# A nanobody against a Cro/CI family regulator

## The target and its site

Our target was a Cro/CI family transcriptional regulator from Undibacterium, possibly just one domain of it, and our binder was a nanobody of 126 residues.

The target sequence: MENLLDSKIIDKLGGTSAVAKIFDISPPSVSDWKKTGIPKARRMYLELKYPDLFSTTQPSDNCSLSPVVQ

The starting nanobody: DVQLVESGGGLVQAGGSLRLSCAASGFTFDNYFDYWGRQAPGKGREWVSGILAEGGRTAYASSVKGRFTISRDNAKNTLYLQMNNLKPEDTALYYCVKMQISSSDTYSYGPARDYWGQGTQVTVSS

The two are predicted to dock like this:
């Protein structure tokens, strides 16, 4: 199952190799995240470290996509 | 020898408070993302709260925001979770994690090296 939002985040960070360097892990592990989604802990780190990448999206996993209804 | 030891769990009535501690030892100068997770009976693991290594920004799951506060004492190498206004749904095994972040020009390209504590049980009675 593809995760389009997390794939876009990975691309904005410079792609699979760039993200792998951030976490000191193998690039194939990050490539798998484009399909399964960035693991929660990794995603939360990125949201805190690179907030500008997430300024146009809802933070956190339980937020509504409709901010007016909030 | 790398070790994470949680403490501070126990039985508490709803509305009560607990402060969890995670004492770290044996860690080098590497950069880590410190966070708390929990696992309730019959459920998967839930990410709860994290803090940047430099004593910086914090984040919380929506279910605990406003009630829990994460902090770190760098002199004691200890991570804390202050839990207020506890609810029965907060009942879980709480564990701390140090998730490795690259902080040097040395590349390993190996599996992610995250370190986990054994956990401390929090039980909230109604």
């Amino acid at each position: 199952m593809e995760n389009l939002l997390d794939s876009k985040i990975i691309d904005k960070l410079g792609g699979t190799s760039a993200v792998a360097k951030i976490f000191d892990i193998s690039p194939p592990s990050v490539s798998d995240w484009k399909k399964t989604g960035i693991p929660k802990a990794r995603r939360m780190y990125l949201e805190l470290k690179y907030p500008d990448l997430f300024s146009t999206t809802q933070p956190s996993d339980n937020c509504s996509l409709s901010p007016v209804v909030q | 020898d790398v070790q994470l030891v949680e403490s501070g769990g126990g039985l508490v009535q709803a509305g009560g408070s607990l402060r969890l501690s995670c004492a770290a030892s044996g860690f080098t100068f590497d950069n880590y993302f410190d966070y708390w997770g929990r696992q309730a009976p019959g459920k998967g693991r839930e990410w709860v709260s994290g803090i940047l290594a430099e004593g910086g920004r914090t984040a919380y799951a929506s279910s605990v925001k406003g009630r829990f506060t994460i902090s770190r004492d760098n002199a004691k190498n200890t991570l804390y979770l202050q839990m207020n206004n506890l609810k029965p749904e907060d009942t879980a095994l709480y564990y701390c994690v140090k998730m490795q972040i690259s902080s040097s020009d040395t590349y390993s390209y190996g599996p992610a090296r995250d370190y986990w504590g054994q956990g401390t049980q929090v039980t909230v009675s109604s």

Every structure and outcome you will meet here was computed, and none was tested in the laboratory. Numbering runs sequentially along each chain, without an antibody scheme.

The site had two sides. On one, a target helix presented Ala41, Met44, Tyr45 and Leu48 to the nanobody's Phe33, Tyr35, Trp47, Leu52 and Met99. On the other, the target stretch from Lys21 to Pro27, including the acidic Asp24, met CDR3. Each mutant was compared with the baseline, meaning the best design up to that point.

## Both sides of the site

We began with L52I+Y107T+G110S, and predicted binding was weaker. The binder's Ile52 touched target Tyr45 and Leu48 just as leucine had, but Thr107 lost the tyrosine's contact with target Lys21. The pose shifted, and CDR3 gave up backbone hydrogen bonds to target Ile22 and Asp24 while gaining one to Arg42. We could not assign that to any single mutation.

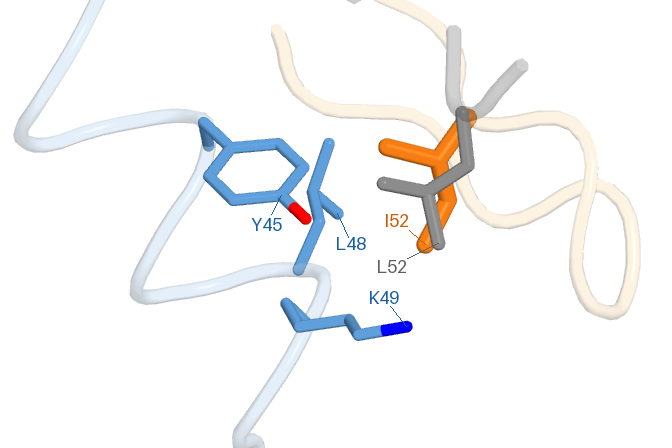
L52I beside target Tyr45, Leu48 and Lys49, with the old side chain gray, the new one orange and target residues blue. Only one of the repeated predictions is pictured each time, with dashes for its possible hydrogen bonds; a bond that most other predictions lack is treated as absent in the text.

With F33L+R57K+S102K+R113S, predicted binding was far weaker. In the baseline, the binder's Phe33 lay against the target helix, Arg57 and Ser102 hydrogen-bonded to target backbone, and Arg113 paired with target Asp24. The mutant had no reliable pose, so there were no new contacts to compare.

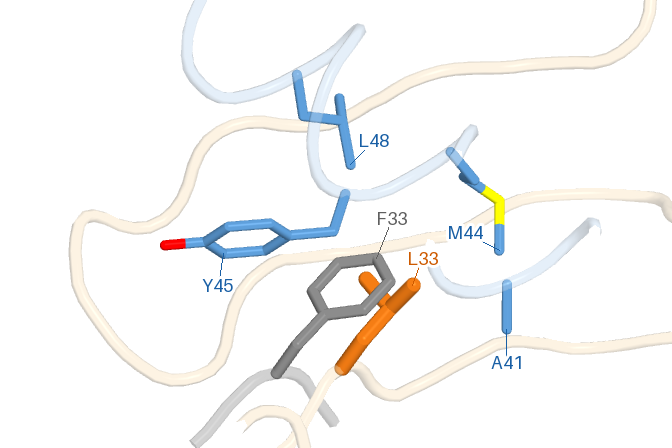
F33L with target Ala41, Met44, Tyr45 and Leu48.

## The CDR3 loop and the CDR2 turn

Next came D105G+Y107F+G110P, which was expected to help and became the baseline. Where the binder's Tyr107 had leaned only on target Lys21, Phe107 spread across Ala20, Lys21, Asp24 and Pro27. Perhaps a ring without a hydroxyl settled more easily there, although glycine and proline could also have reshaped the loop. Contacts appeared with the target's C-terminal tail, while the binder's Arg113 lost its salt bridge to Asp24.

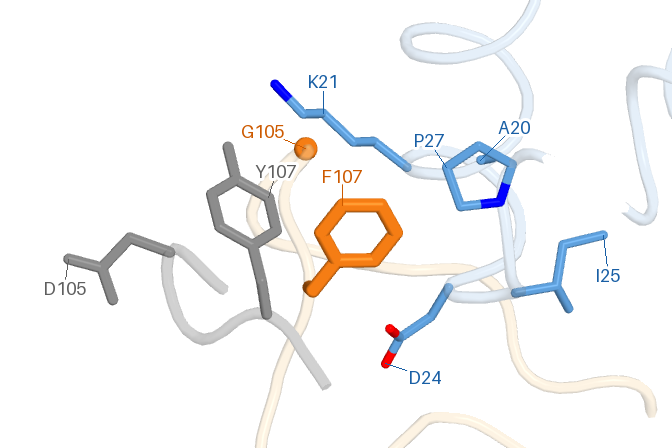
Y107F and D105G near target Ala20, Lys21, Asp24, Ile25 and Pro27.

G56L left predicted binding about the same, and the baseline stayed. The binder's Gly56 had only grazed Pro67, Val68 and Val69 in the target's tail, and leucine found no lasting contact. A greasy side chain apparently had little to hold there.

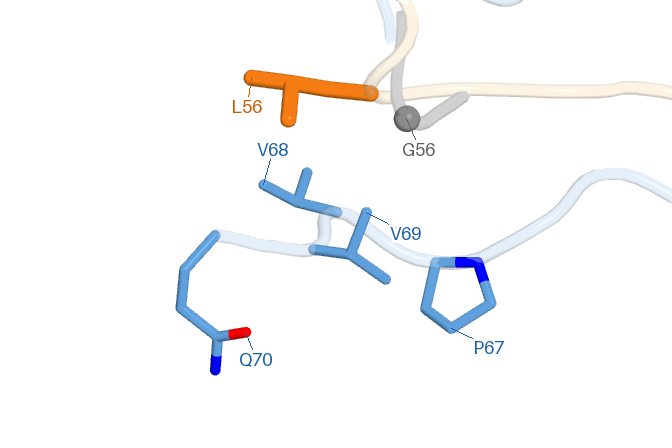
G56L and target Pro67, Val68, Val69 and Gln70.

For Q100K+S102N+S103T+P111L, predicted binding was stronger, and this mutant was carried forward. The binder's Gln100 had made no steady contact, whereas Lys100 formed a salt bridge with target Asp24, giving that carboxylate a positive partner again. Asn102 kept serine's hydrogen bonds to the backbone of target Lys21 and Ile22, and also touched Asp24. Neither Thr103 nor Leu111 engaged the target consistently. The charge pair was a plausible explanation, though this mutant did not isolate it.

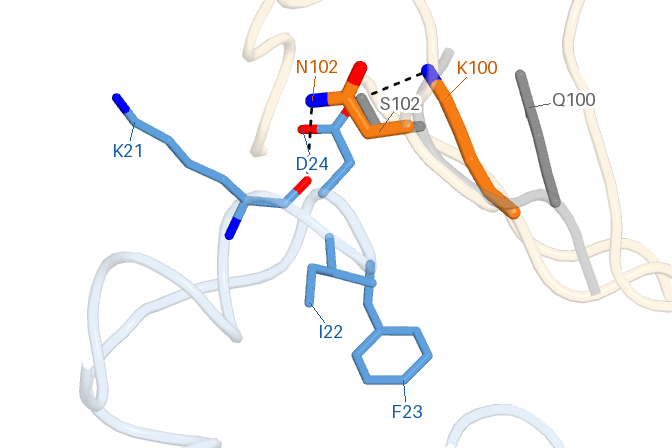
S102N and Q100K facing target Lys21, Ile22, Phe23 and Asp24.

## The hydrophobic face and its charged border

K100Y+I101M+D114Q was expected to hurt badly. The binder's Tyr100 still rested on target Asp24 but had no charge to pair with it, and Gln114 gave up aspartate's salt bridge to target Arg42. Met101 kept isoleucine's contacts with target Phe23 and Tyr45. Losing both charge pairs probably outweighed a new backbone hydrogen bond from the binder's Ala112 to Asp24.

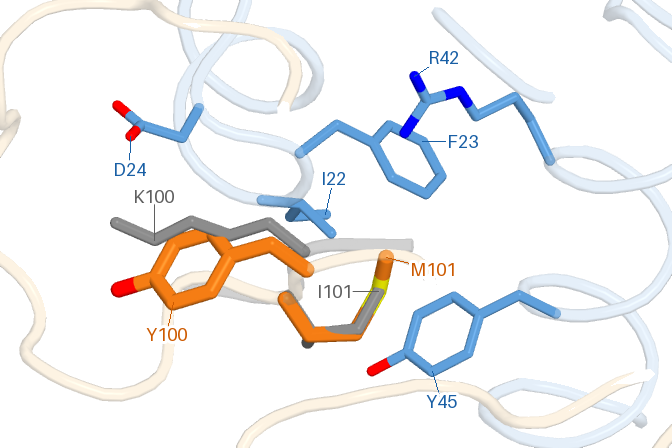
I101M and K100Y among target Ile22, Phe23, Asp24, Arg42 and Tyr45.

Predicted binding also fell steeply with Y35F+T58A+I101L+F107Y. These look like gentle substitutions, and the binder's Phe35 and Leu101 kept their predecessors' partners, while position 58 remained marginal. Tyr107 slipped off target Ala20 and Pro27 but gained a hydrogen bond to the backbone of Ile25. The contacts did not readily explain so large a drop.

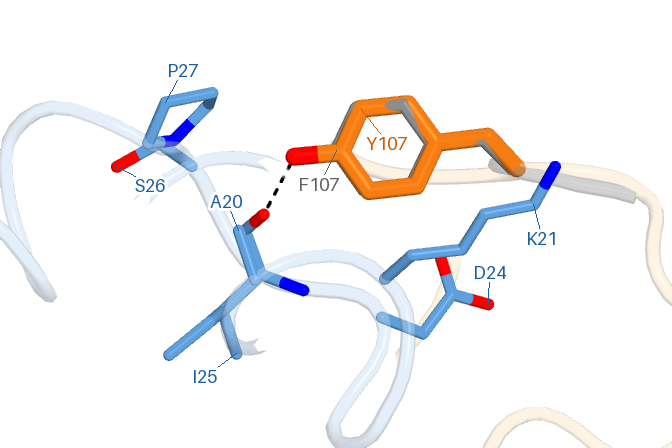
F107Y against target Ala20, Lys21 and the stretch from Asp24 to Pro27.

Y35L+L52A+T58R+K100I gave much weaker predicted binding. Here the losses were easier to see. The binder's Leu35 only brushed target Ala41, on which tyrosine had rested, and Ala52 no longer reached Tyr45 or Leu48. Arg58 added little, and Ile100 lost the salt bridge to target Asp24. The mutant had likely loosened its hold on both sides of the site.

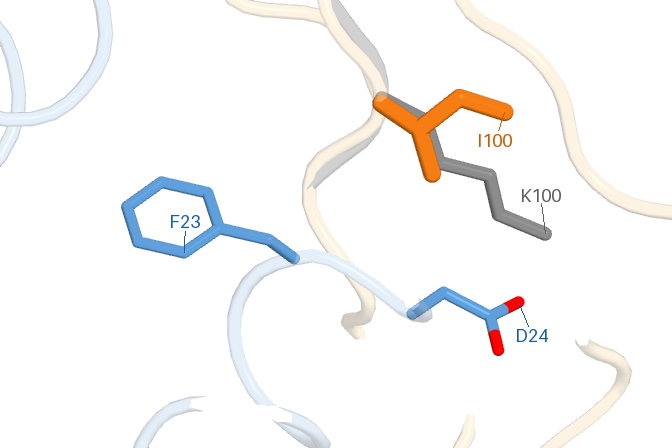
K100I next to target Phe23 and Asp24.

## CDR3 along target Asp24

A112M made no appreciable difference to predicted binding and was not kept. The binder's Met112 touched target Asp24 as alanine had, and added a hydrogen bond to it through its own backbone. The longer side chain found no further partner.

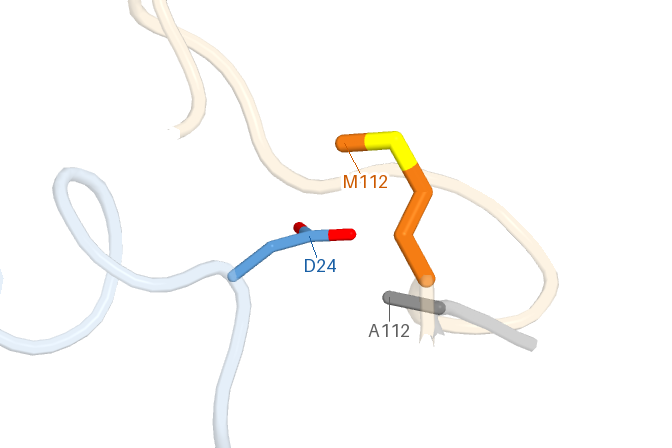
A112M beside target Asp24.

Then we had F107G, for which predicted binding was weaker. The binder's phenylalanine had covered target Ala20, Lys21, Asp24, Ile25 and Pro27, while glycine merely grazed Asp24. Some tail contacts went too. Because this was a lone mutation, it gave us direct evidence for Phe107, whose ring presumably buried a useful patch of surface.

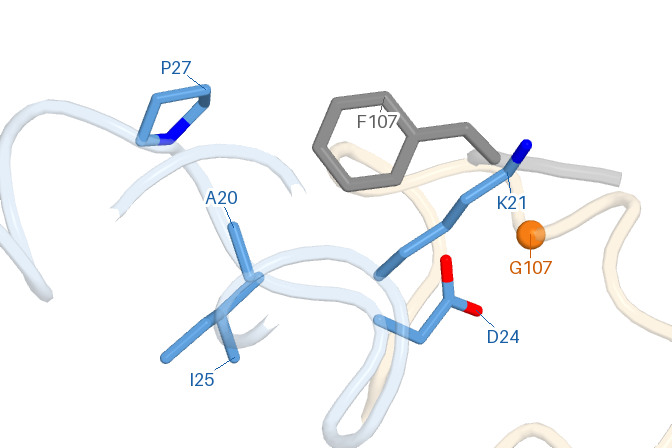
F107G with target Ala20, Lys21, Asp24, Ile25 and Pro27.

F107I+S108G+Y109H was likewise expected to hurt. Besides the ring contacts of Phe107, the baseline had hydrogen bonds from the binder's Ser108 and Tyr109 to target Asp24, and Tyr109 lay against Ile25 and Ser26. None of the replacements held a steady contact. Isoleucine was hydrophobic too, but in this company it did not stand in for the ring.

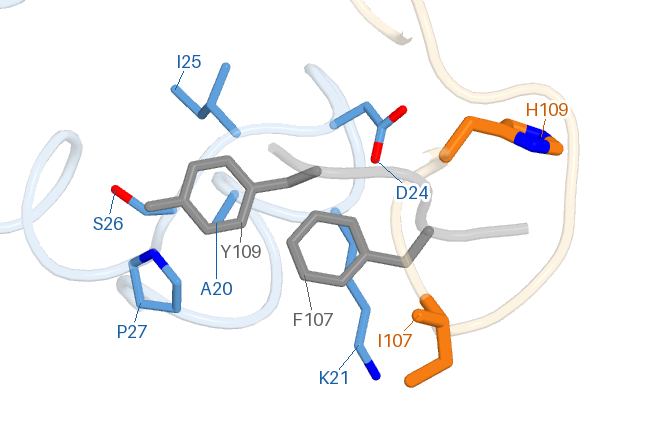
F107I and Y109H near target Ala20, Lys21 and Asp24 through Pro27.

With K100Q+N102S+T106G, predicted binding weakened. The binder's Gln100 lost the salt bridge to target Asp24. Ser102 preserved the hydrogen bonds to target Lys21 and Ile22 but no longer touched Asp24, and Gly106 added a backbone hydrogen bond to Lys21. That addition apparently could not offset the lost charge pair and the tail contacts that also disappeared.

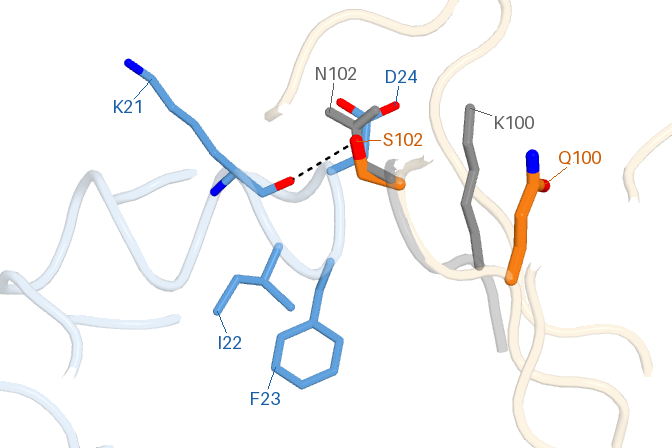
N102S and K100Q alongside target Lys21, Ile22, Phe23 and Asp24.

A112G made predicted binding stronger and gave us a new baseline. The binder's Gly112 traded alanine's packing on target Asp24 for a backbone hydrogen bond to it. But recall that methionine had made such a bond with no gain, so the bond alone was not a sufficient explanation. Perhaps glycine's backbone freedom let the loop settle with less strain. The gain came despite lost contacts with target Asn62, Cys63 and Ser64 in the tail.

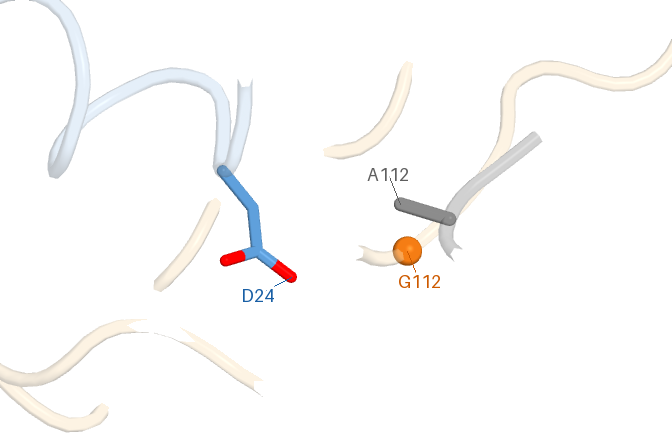
A112G at target Asp24.

## Around target Tyr45 and Asp24

Predicted binding was far weaker for F33L+L52Q+I101L+G112R. The binder's Phe33, Leu52 and Ile101 had all pressed on target Tyr45, and Gly112 had bonded to Asp24. No dependable pose emerged for the mutant. Disturbing so much of the packing around Tyr45 may have been responsible, but we could not separate the mutations.

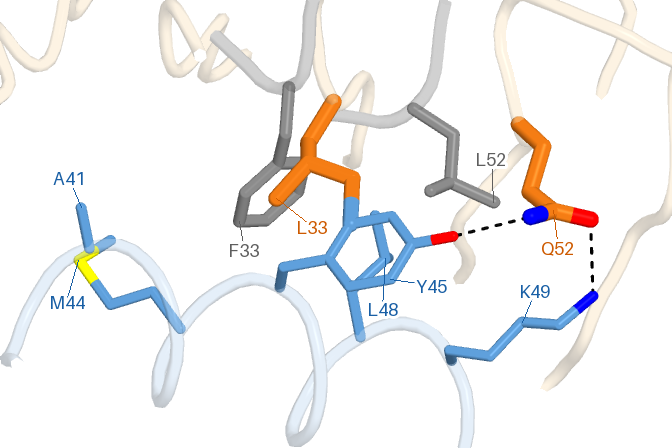
F33L and L52Q by target Ala41, Met44, Tyr45, Leu48 and Lys49.

K100Q, this time alone, was expected to hurt. The binder's lysine had formed a salt bridge with target Asp24, whereas neutral glutamine only skimmed that residue and Ile22, Phe23 and Arg42. Hydrogen bonds to the target's tail appeared but did not make up the difference. This supported the inference that the positive charge mattered, consistent with the tyrosine and isoleucine mutants.

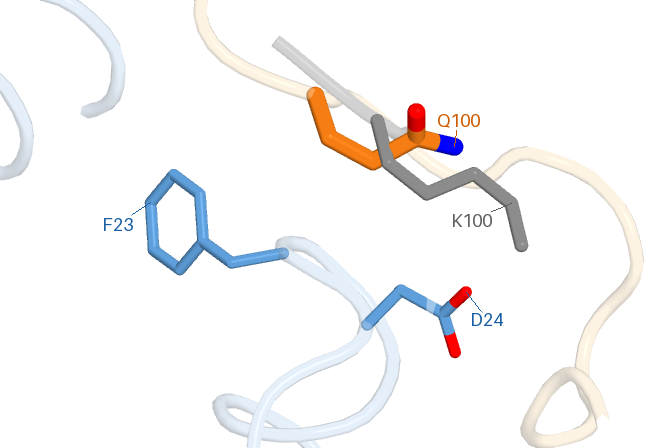
K100Q with target Phe23 and Asp24.

For I101Y, predicted binding was weaker. The binder's isoleucine had spanned target Phe23 and Tyr45, but tyrosine kept only Tyr45. Nearby, the binder's Asn102 gained a hydrogen bond to target Asp24 and Leu111 lost contact with Ser26. The larger, flat ring seemed a poorer fit between the target's aromatic side chains.

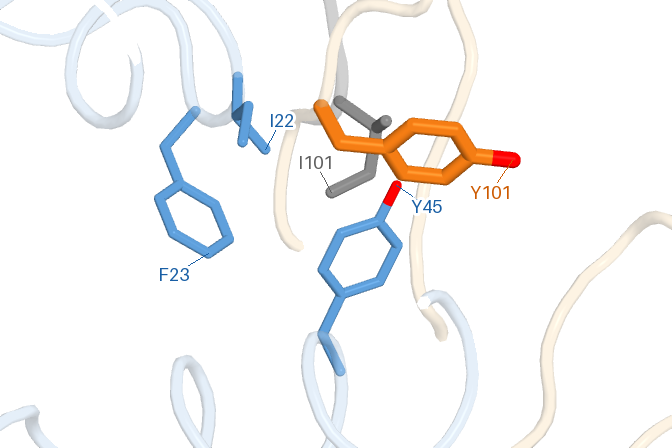
I101Y near target Ile22, Phe23 and Tyr45.

L52F resulted in weaker predicted binding. The binder's Phe52 kept leucine's contacts with target Tyr45 and Leu48 and even reached Lys49, but the binder's Phe33 lost its contact with target Met44. The extra bulk may have crowded that neighbour, so reaching more of the target did not mean fitting it better.

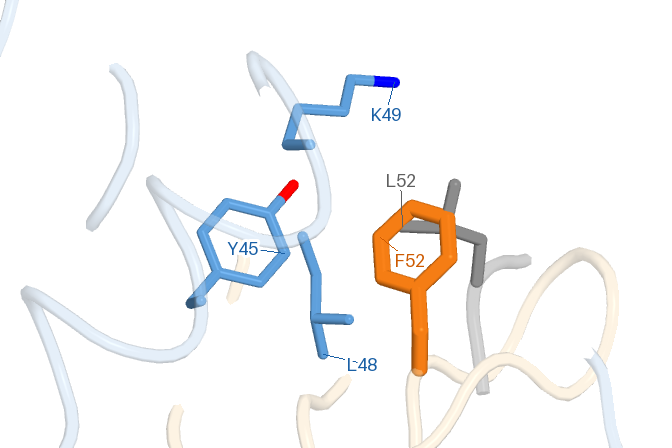
L52F against target Tyr45, Leu48 and Lys49.

## What this target wants

The best design overall was the baseline established by A112G, carrying Q100K+S102N+S103T+D105G+Y107F+G110P+P111L+A112G. Its predicted binding was far stronger than that of the starting nanobody, and its interface was modelled with confidence.

Its sequence: DVQLVESGGGLVQAGGSLRLSCAASGFTFDNYFDYWGRQAPGKGREWVSGILAEGGRTAYASSVKGRFTISRDNAKNTLYLQMNNLKPEDTALYYCVKMKINTSGTFSYPLGRDYWGQGTQVTVSS

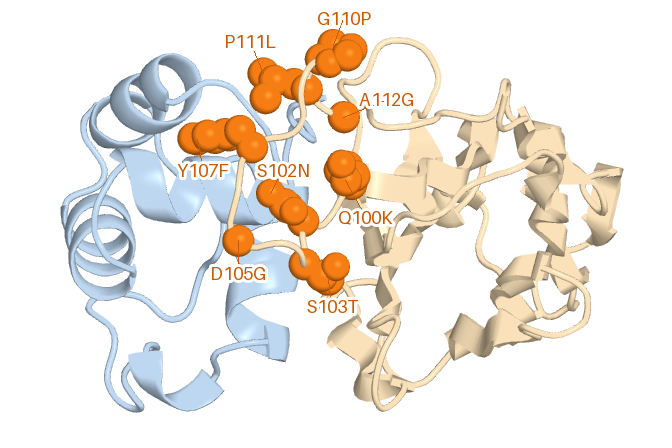
The whole final complex, with the target pale blue, the binder pale orange and side chains that differ from the start as orange spheres.

So what should you take away? On the helical side, the predictions favored closely fitted hydrophobic side chains. The binder's Phe33, Tyr35, Trp47, Leu52, Met99 and Ile101 together covered target Phe23, Ala41, Met44, Tyr45 and Leu48, with binder Arg57 bonding to the backbone of Leu48. Leucine at 52 and isoleucine at 101 each beat a larger aromatic in a direct comparison. The case for keeping Phe33 and Tyr35 rested on their contacts and on combined mutants.

On the loop side, the predictions favored a positive lysine at binder position 100 facing target Asp24, a phenylalanine at 107 over target Ala20, Lys21 and Pro27, and a glycine at 112. The binder's Asn102 and Ser108 supplied hydrogen bonds along that stretch, and Asp114 paired with target Arg42, though none of these was tested alone.

The things to avoid, according to the predictions, were removing the charge at binder position 100, stripping the ring from 107, and forcing bulkier rings into 52 or 101. Contacts with the target's tail came and went without tracking the outcomes, so the better bet was a snug fit around target Tyr45 and a well-matched loop around Asp24.